# Nanobody substitutions against an archaeal ParE toxin

The target is the ParE toxin of a parDE type II toxin-antitoxin system from an uncultured archaeon.

Target sequence: MYRVIYTHVFEKTIKKFKKDKGLVVELKKKIEKLFSNPLIGKPLESPLGNFRSIRVKGKYRLVYKLNENDKELFLVAFGHRKNIYELLVLASRKGELR

Starting nanobody, numbered sequentially: EVQLQASGGGLVQAGGSLRLSCAASGRTFSRNLMAWFRQAPGKEREFVTAISWSGVITSYTDSVKGRFTISRDNAKNTVYLEMNSLKPEDTAVYYCATPRRGYVPFDVSDDDYDYWGQGTQVTVSS

Predicted structure:
Amino acid sequence: MYRVIYTHVFEKTIKKFKKDKGLVVELKKKIEKLFSNPLIGKPLESPLGNFRSIRVKGKYRLVYKLNENDKELFLVAFGHRKNIYELLVLASRKGELR
Amino acid sequence: EVQLQASGGGLVQAGGSLRLSCAASGRTFSRNLMAWFRQAPGKEREFVTAISWSGVITSYTDSVKGRFTISRDNAKNTVYLEMNSLKPEDTAVYYCATPRRGYVPFDVSDDDYDYWGQGTQVTVSS
């Protein structure tokens, strides 16, 4: 079972959804699924191929990455599918994604 | 280094309410998960609840769900635990804690938490 790490970027991206209780419940359920099966997400397209994503409530994406050596799963970002790739590219250019 | 200071404990009758506070100083509070643990006399310290840095993700042990509410005010570097419908079995020293790295708190051993407050006593009389 992987240890799940809540990154600073992830926490920033979920703030705006705090009042959407239904979405938060679904997000938590998907995080729990990643504990037992971290490979259920799909790799993102280049240059973000080190990240994986899964769907949350259809149109949202939870982005994560794995450190298999230490059995760690990093939650990286959460947002609408239309915006998530651009958000990650911008954060990567600012050095906010490690 | 992180310093955590828990307060707000006391003696209360069953069915009553208390609000605990955990004030943090140091650089990691606004970026870290915060948790409450408790230890009853003669028992091992157990997980009670946790809240992520953003406040969006919370978790509760089953015995307190619906009665306890965790919240945080990052501007004040403080985490709160509202305890309602208190029972004698809630009697314990309550500790706040934070890890060096964030993670999900379900069934997490206390040895995954690196920084601990001194604790505050909660006593619930019947």
């Amino acid at each position: 079972m992987y240890r799940v790490i809540y990154t600073h970027v992830f926490e920033k991206t979920i703030k705006k959804f705090k009042k959407d209780k239904g979405l938060v419940v679904e997000l938590k359920k998907k995080i729990e699924k990643l504990f037992s099966n971290p490979l259920i997400g799909k790799p993102l397209e280049s240059p973000l191929g080190n990240f994986r994503s899964i769907r949350v409530k259809g149109k949202y994406r939870l982005v994560y990455k794995l450190n298999e050596n230490d059995k760690e799963l990093f939650l990286v970002a959460f947002g609408h599918r239309k915006n998530i790739y651009e958000l990650l590219v911008l954060a990567s250019r600012k050095g906010e994604l490690r | 280094e992180v310093q955590l200071q828990a307060s707000g404990g006391g003696l209360v009758q069953a069915g009553g309410s208390l609000r605990l506070s955990c004030a943090a100083s140091g650089r990691t509070f606004s970026r870290n998960l915060m948790a409450w643990f408790r230890q009853a006399p003669g028992k091992e310290r157990e997980f009670v609840t946790a809240i992520s840095w953003s406040g969006v993700i919370t978790s509760y042990t089953d015995s307190v769900k619906g009665r306890f509410t965790i919240s945080r005010d990052n501007a004040k570097n403080t985490v709160y635990l509202e305890m309602n419908s208190l029972k004698p079995e809630d009697t314990a020293v309550y500790y706040c804690a934070t890890p060096r790295r964030g993670y999900v708190p379900f069934d997490v051993s206390d040895d995954d938490y690196d920084y601990w407050g001194q604790g505050t006593q909660v006593t619930v009389s019947s």

All structures and effects on binding here are computed predictions, and none has been measured.

## Trial 1: Ile57→Phe

Which is predicted to bind more tightly, the Ile57→Phe variant or the starting design? Neither; they look equivalent.

In the binder's CDR2, Ile57 rests against target Tyr6 and Ile14. The larger phenylalanine also reaches the hydrophobic target residues Phe10, Leu27 and Ile31, while binder Trp53 loses touch with target His8. The broader contact brings no clear benefit, and isoleucine stays.

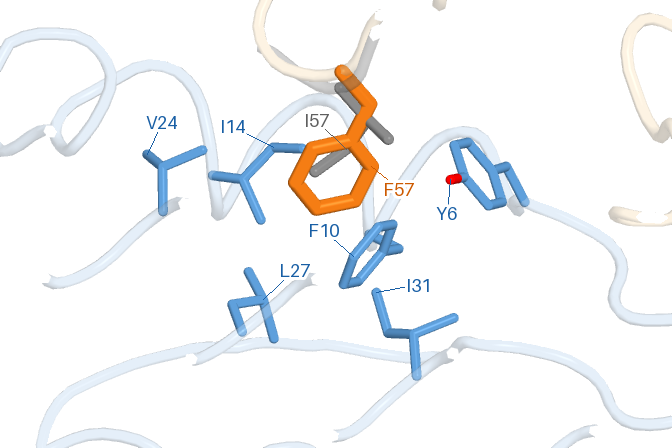
Ile57→Phe (old side chain gray, new orange) beside target Tyr6, Phe10, Ile14, Val24, Leu27 and Ile31 (blue). In every panel, a dashed line is a polar contact in that particular model; a bond that most other predictions lack is treated as absent in the text.

## Trial 2: Ser54→Lys + Thr58→Trp

Does Ser54→Lys + Thr58→Trp favour or disfavour binding? It is predicted to disfavour it.

In CDR2, Ser54 hydrogen-bonds to target Glu11 through both backbone and side chain, and the Thr58 backbone bonds to target Lys28. The variant cannot be placed reliably. Either bulky replacement might disturb these bonds, so blame is unclear. Both are dropped.

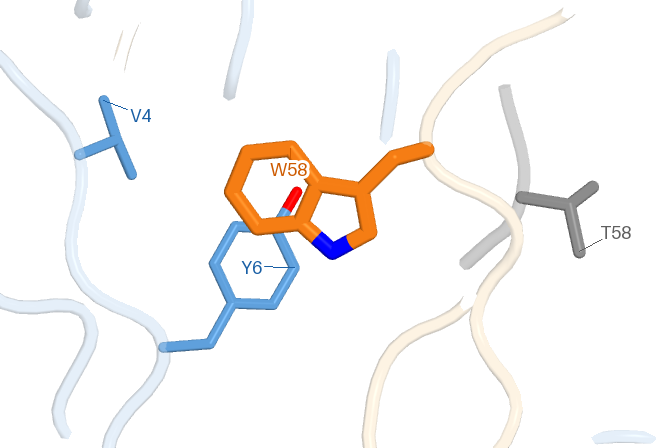
Thr58→Trp with target Val4 and Tyr6, the variant laid onto the earlier pose.

## Trial 3: Ser52→Asp + Val56→Thr

Is the Ser52→Asp + Val56→Thr variant likely to gain or lose affinity? It is expected to lose a great deal.

Binder Ser52 hydrogen-bonds to target Glu11, and binder Val56 lies against target Ile14, Lys18 and Val24. No dependable pose emerges. Aspartate may repel Glu11, while threonine would bring a hydroxyl into a largely greasy patch. Neither is kept.

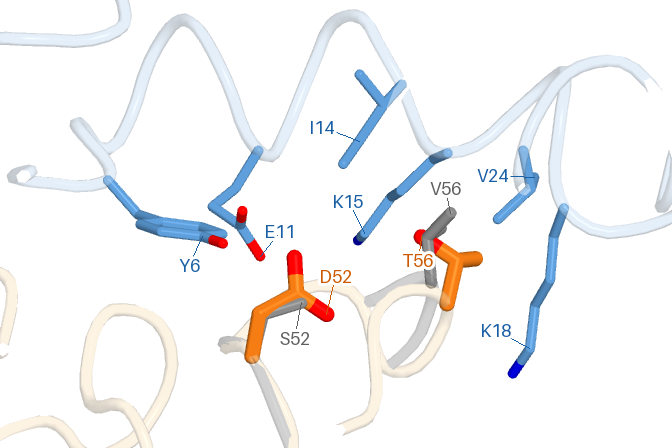
Ser52→Asp and Val56→Thr with target Tyr6, Glu11, Ile14, Lys18 and Val24, the variant laid onto the earlier pose.

## Trial 4: Val56→Leu + Asp112→Phe

Which should bind more tightly, the Val56→Leu + Asp112→Phe variant or the best design so far? The best design so far, by a wide predicted margin.

The variant's position on the target is uncertain. Leucine may fit poorly where binder Val56 sits, and phenylalanine cannot make the salt bridge from CDR3's Asp112 to target Arg3. Either could be responsible, and both are discarded.

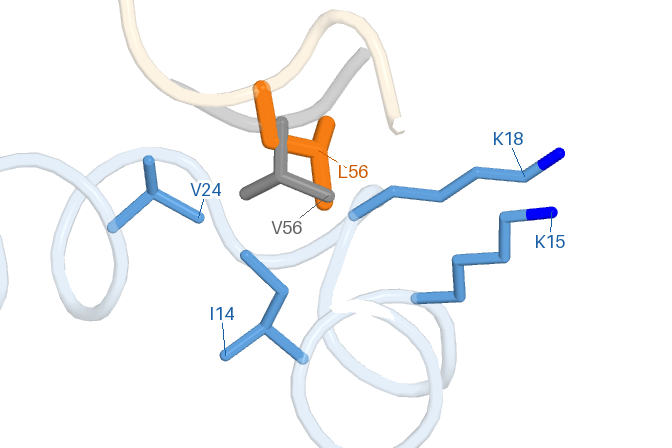
Val56→Leu with target Ile14, Lys15, Lys18 and Val24.

## Trial 5: Trp53→Arg + Tyr103→Asn

Does Trp53→Arg + Tyr103→Asn help or hinder binding? It is predicted to hinder it severely.

Binder Trp53 covers target His8, Glu11 and Lys12, and binder Tyr103 leans on target Arg3. Without these rings, no convincing complex forms in the model. Lost aromatic surface is a plausible cause, as is a new positive charge near Lys12. Both rings stay.

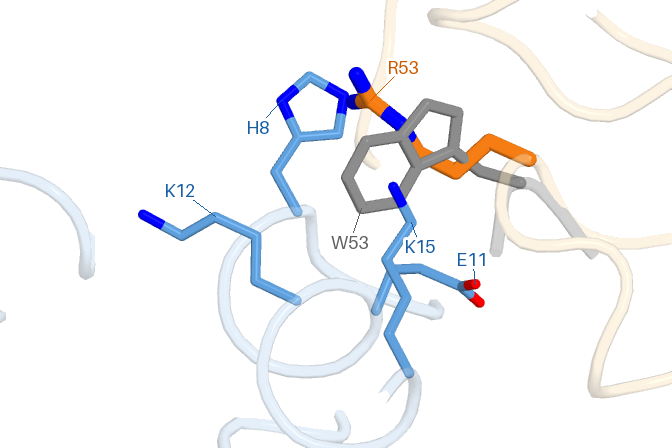
Trp53→Arg with target His8, Glu11, Lys12 and Lys15.

## Trial 6: Gly55→Asp + Gly102→His

Will the Gly55→Asp + Gly102→His variant gain or lose affinity? Probably neither; predicted affinity holds.

Both binder glycines only graze the target. Asp55 adds a salt bridge to target Lys18, and His102 lies against target Tyr6, pairing with its backbone. However, binder Trp53 leaves target His8 and binder Ile57 leaves Tyr6. Gains and losses may cancel, and the glycines remain.

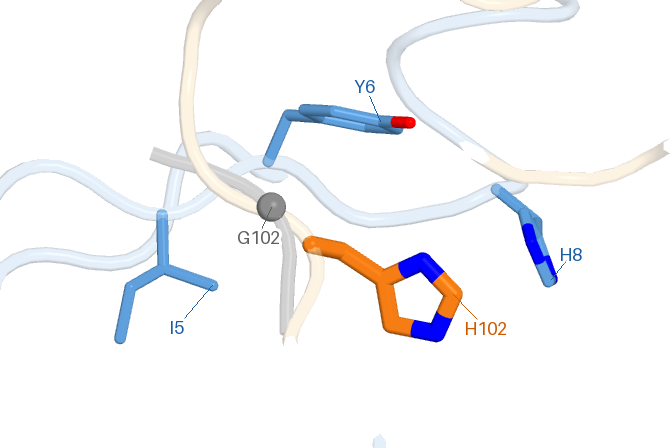
Gly102→His with target Ile5, Tyr6 and His8.

## Trial 7: Ser59→Lys + Phe106→His

Does the Ser59→Lys + Phe106→His variant or the best design so far bind more tightly? They are predicted to be about equal.

Binder Ser59 and Phe106 make only glancing contact with target Lys28 and Glu32, respectively. Lys59 forms a salt bridge with Glu32, and His106 settles against target Phe35. These contacts do not explain the lack of improvement. The starting design stands.

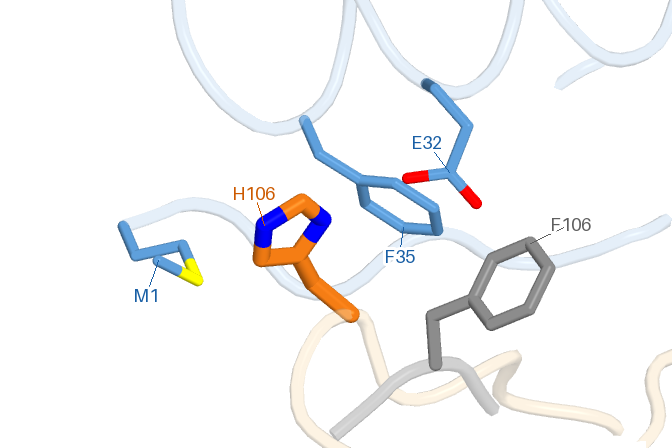
Phe106→His with target Met1, Glu32 and Phe35, the old binder laid onto the new pose.

## Trial 8: Ser52→Asn + Val104→Ser

Is Ser52→Asn + Val104→Ser favourable or unfavourable for binding? It is predicted to be favourable.

Binder Asn52 preserves serine's contact with target Tyr6 and hydrogen bond to target Glu11, without the charge that aspartate carried. In CDR3, Val104 touches target Tyr6 and Phe35, whereas Ser104 lies against target Val4 and forms a backbone-to-backbone hydrogen bond with it. A smaller side chain may let the loop approach this strand, though neither substitution is tested alone. Both are carried forward.

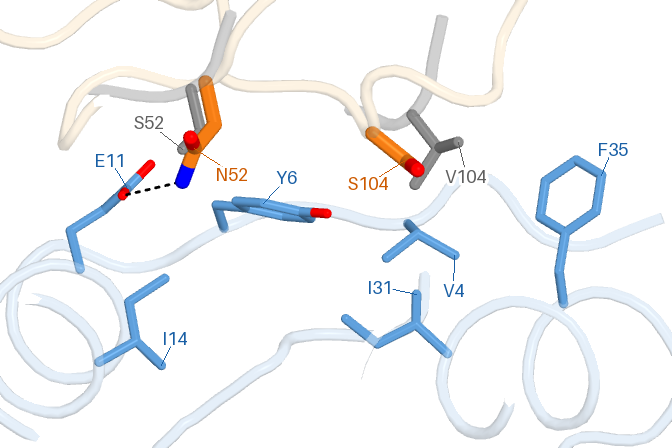
Ser52→Asn and Val104→Ser with target Val4, Tyr6, Glu11, Ile14, Ile31 and Phe35.

## Trial 9: Thr58→Ile

Is the Thr58→Ile variant likely to gain or lose affinity? A large loss is predicted.

Binder Thr58 bonds to target Lys28 through its backbone, which isoleucine could also do, yet the variant finds no reliable pose. The contacts do not explain this. Since the tryptophan variant also fared poorly, a small polar side chain may matter here. Threonine stays.

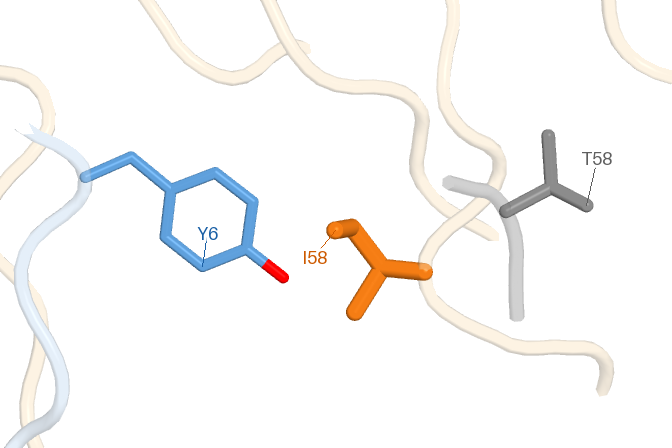
Thr58→Ile with target Tyr6, the variant laid onto the earlier pose.

## Trial 10: Phe106→Tyr + Asp107→Gln

Which is the tighter binder, the Phe106→Tyr + Asp107→Gln variant or the best design so far? The variant, according to the prediction.

Binder Phe106 now rests on target Lys28, Ile31 and Glu32. Tyrosine trades Lys28 for target Phe35 and adds a hydrogen bond to Glu32. Binder Gln107 also lies against Phe35, which Asp107 only brushes, and binder Ser104 gains a hydrogen bond to target Tyr6. The added hydroxyl and the neutral amide could each contribute. Both are kept.

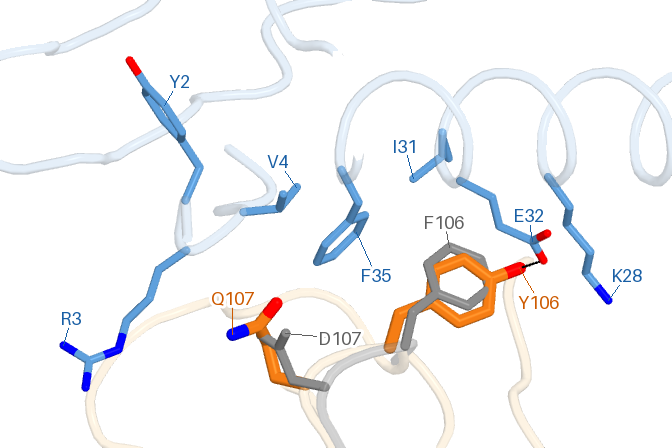
Phe106→Tyr and Asp107→Gln with target Tyr2, Val4, Lys28, Ile31, Glu32 and Phe35.

## Trial 11: Ile57→Lys + Ser104→Met

Does Ile57→Lys + Ser104→Met favour or disfavour binding? It strongly disfavours it in the model.

Binder Ile57 now touches target Tyr6 and Lys28, while binder Ser104 hydrogen-bonds to target Val4 and Tyr6. The variant has no trustworthy pose. Lysine would put charge beside Lys28 and a hydrophobic patch; methionine removes a hydroxyl and may crowd the strand. Both are rejected.

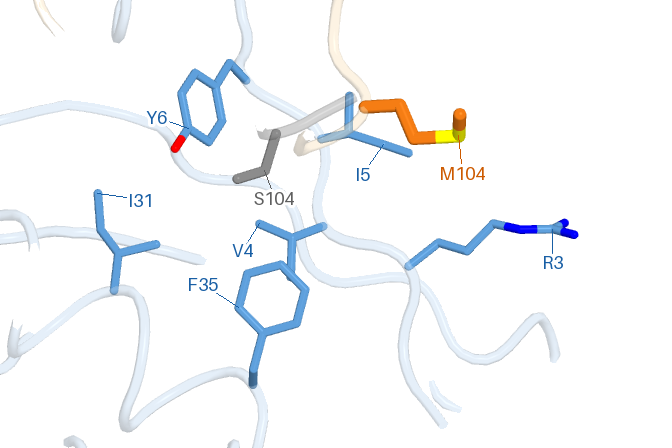
Ser104→Met with target Val4, Tyr6, Ile31 and Phe35, the variant laid onto the earlier pose.

## Trial 12: Arg101→Asp + Tyr103→Arg

Should the Arg101→Asp + Tyr103→Arg variant gain or lose affinity? It is expected to lose heavily.

In CDR3, Arg101 pairs with target Glu72, and Tyr103 lies over target Arg3 and Ile5. Asp101 pairs with Arg3 instead, while Arg103 puts a like charge beside that arginine. Binder Asp112 loses its own bridge to Arg3, and binder Tyr106 its bond to target Glu32. The new bridge apparently cannot offset all this, and neither substitution survives.

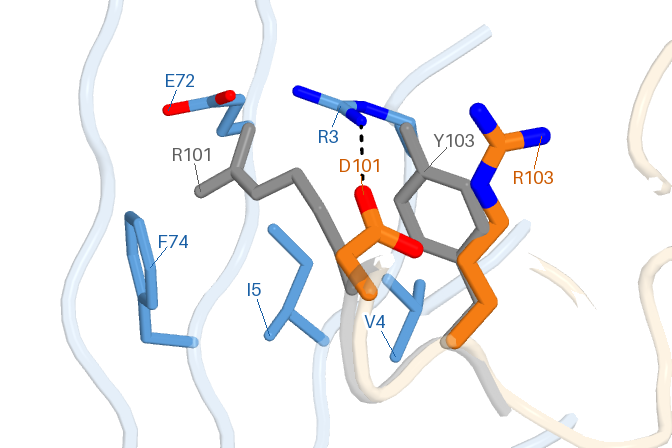
Arg101→Asp and Tyr103→Arg with target Arg3, Ile5, Glu72 and Phe74.

## Trial 13: Ile57→Phe

Which binds more tightly, the Ile57→Phe variant or the best design so far? The variant is predicted to.

Binder Ile57 reaches only target Tyr6 and Lys28. Phenylalanine keeps both and adds target Phe10, Ile14, Val24, Leu27 and Ile31. Binder Thr58 loses its bond to Lys28, but binder Gln107 gains hydrogen bonds to the backbone of target Tyr2 and Val4.

The same substitution made no clear difference in trial 1, so its value seems to depend on the intervening changes, including the glutamine now available at 107. Phe57 is carried forward.

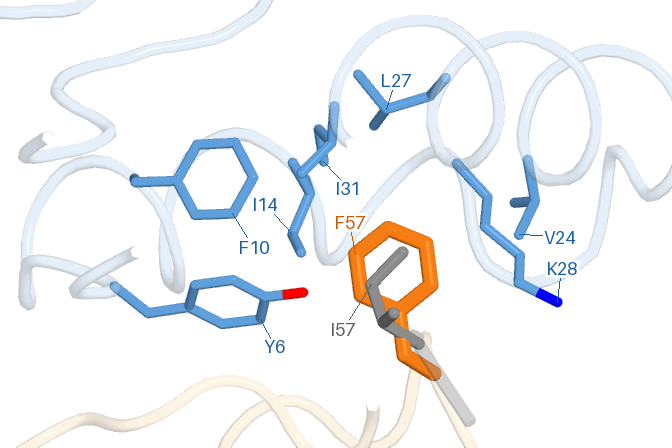
Ile57→Phe with target Tyr6, Phe10, Ile14, Val24, Leu27, Lys28 and Ile31.

## Trial 14: Gly102→Ile + Tyr106→Val

Does Gly102→Ile + Tyr106→Val help or hinder binding? It is predicted to hinder it greatly.

Binder Gly102 now pairs with the backbone of target Tyr6; isoleucine touches Tyr6 but loses that bond. Binder Val106 contacts target Phe35 in place of Tyr106's contact with target Lys28. Backbone hydrogen bonds from binder Trp53 to target Glu11 and binder Gln107 to target Tyr2 also disappear. Histidine was tolerated at both positions, so branching close to the backbone may be the trouble. Both substitutions are dropped.

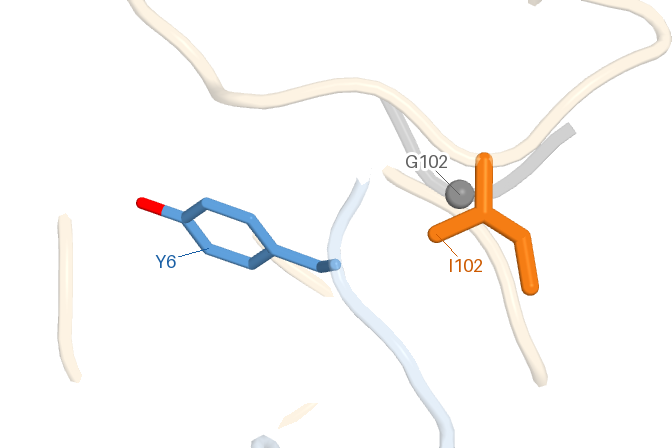
Gly102→Ile with target Tyr6.

## Trial 15: Arg31→Asp + Asp112→Gln

Is the Arg31→Asp + Asp112→Gln variant likely to gain or lose affinity? It is likely to lose predicted affinity.

In CDR1, Arg31 now only skims target His8, and aspartate adds a hydrogen bond there. Binder Gln112, however, gives up the salt bridge to target Arg3, although binder Tyr103 gains a hydrogen bond to that residue. The lost bridge probably outweighs these gains, consistent with trials 4 and 12, though it is never removed alone. Neither substitution is kept.

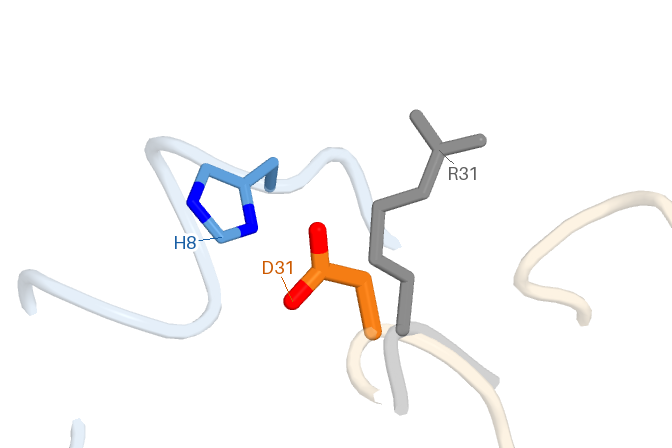
Arg31→Asp with target His8.

## Trial 16: Phe57→Ser

Which should bind more tightly, the Phe57→Ser variant or the best design so far? The best design so far, with a large predicted advantage.

Binder Ser57 hydrogen-bonds to target Tyr6 but abandons target Phe10, Ile14, Val24, Leu27, Lys28 and Ile31. One polar bond evidently makes a poor exchange for covering this hydrophobic surface. Phenylalanine stays.

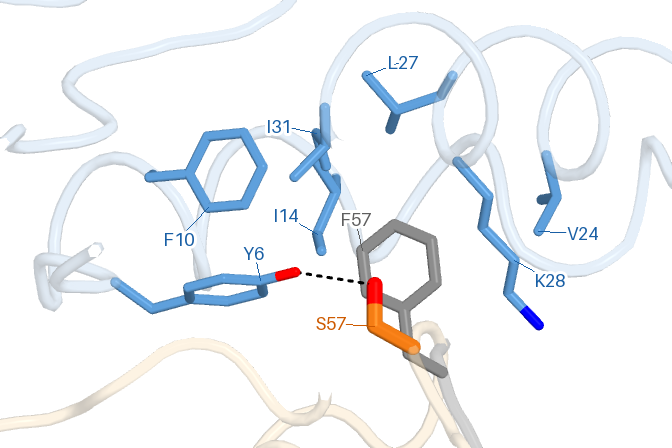
Phe57→Ser with target Tyr6, Phe10, Ile14, Val24, Leu27, Lys28 and Ile31.

## The final design

The best design overall comes from trial 13 and carries Ser52→Asn + Ile57→Phe + Val104→Ser + Phe106→Tyr + Asp107→Gln. It is predicted to bind far better than the start, with a confidently modelled interface.

Final sequence: EVQLQASGGGLVQAGGSLRLSCAASGRTFSRNLMAWFRQAPGKEREFVTAINWSGVFTSYTDSVKGRFTISRDNAKNTVYLEMNSLKPEDTAVYYCATPRRGYSPYQVSDDDYDYWGQGTQVTVSS

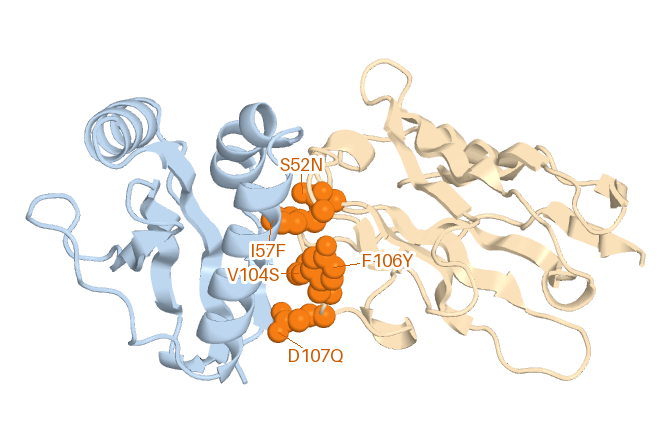
The final complex, with the target pale blue, the binder pale orange and side chains that differ from the start as orange spheres.

## What this target wants from a binder

Against the target's helices, the predictions favour a large hydrophobic side chain at binder position 57, with Val56 alongside. Target Glu11 suits uncharged hydrogen-bonding partners: binder Asn52, Ser54 and the Trp53 backbone.

Along the target's first strand, they favour Gly102 and a small polar Ser104 against target Tyr6, with Gln107 bonding to the backbone of target Tyr2 and Val4. Aromatic side chains suit binder positions 103 and 106. Binder Arg101 and Asp112 supply opposite charges for target Glu72 and Arg3.

The predictions argue against serine at binder position 57 and isoleucine at 58. Paired substitutions also suggest avoiding like charges near target Glu11 or Arg3, lysine at 57, isoleucine at 102, bulk at 104 and loss of Asp112. An extra salt bridge does not guarantee better predicted binding, and a substitution that makes no difference can be worth retrying once the rest of the interface has changed.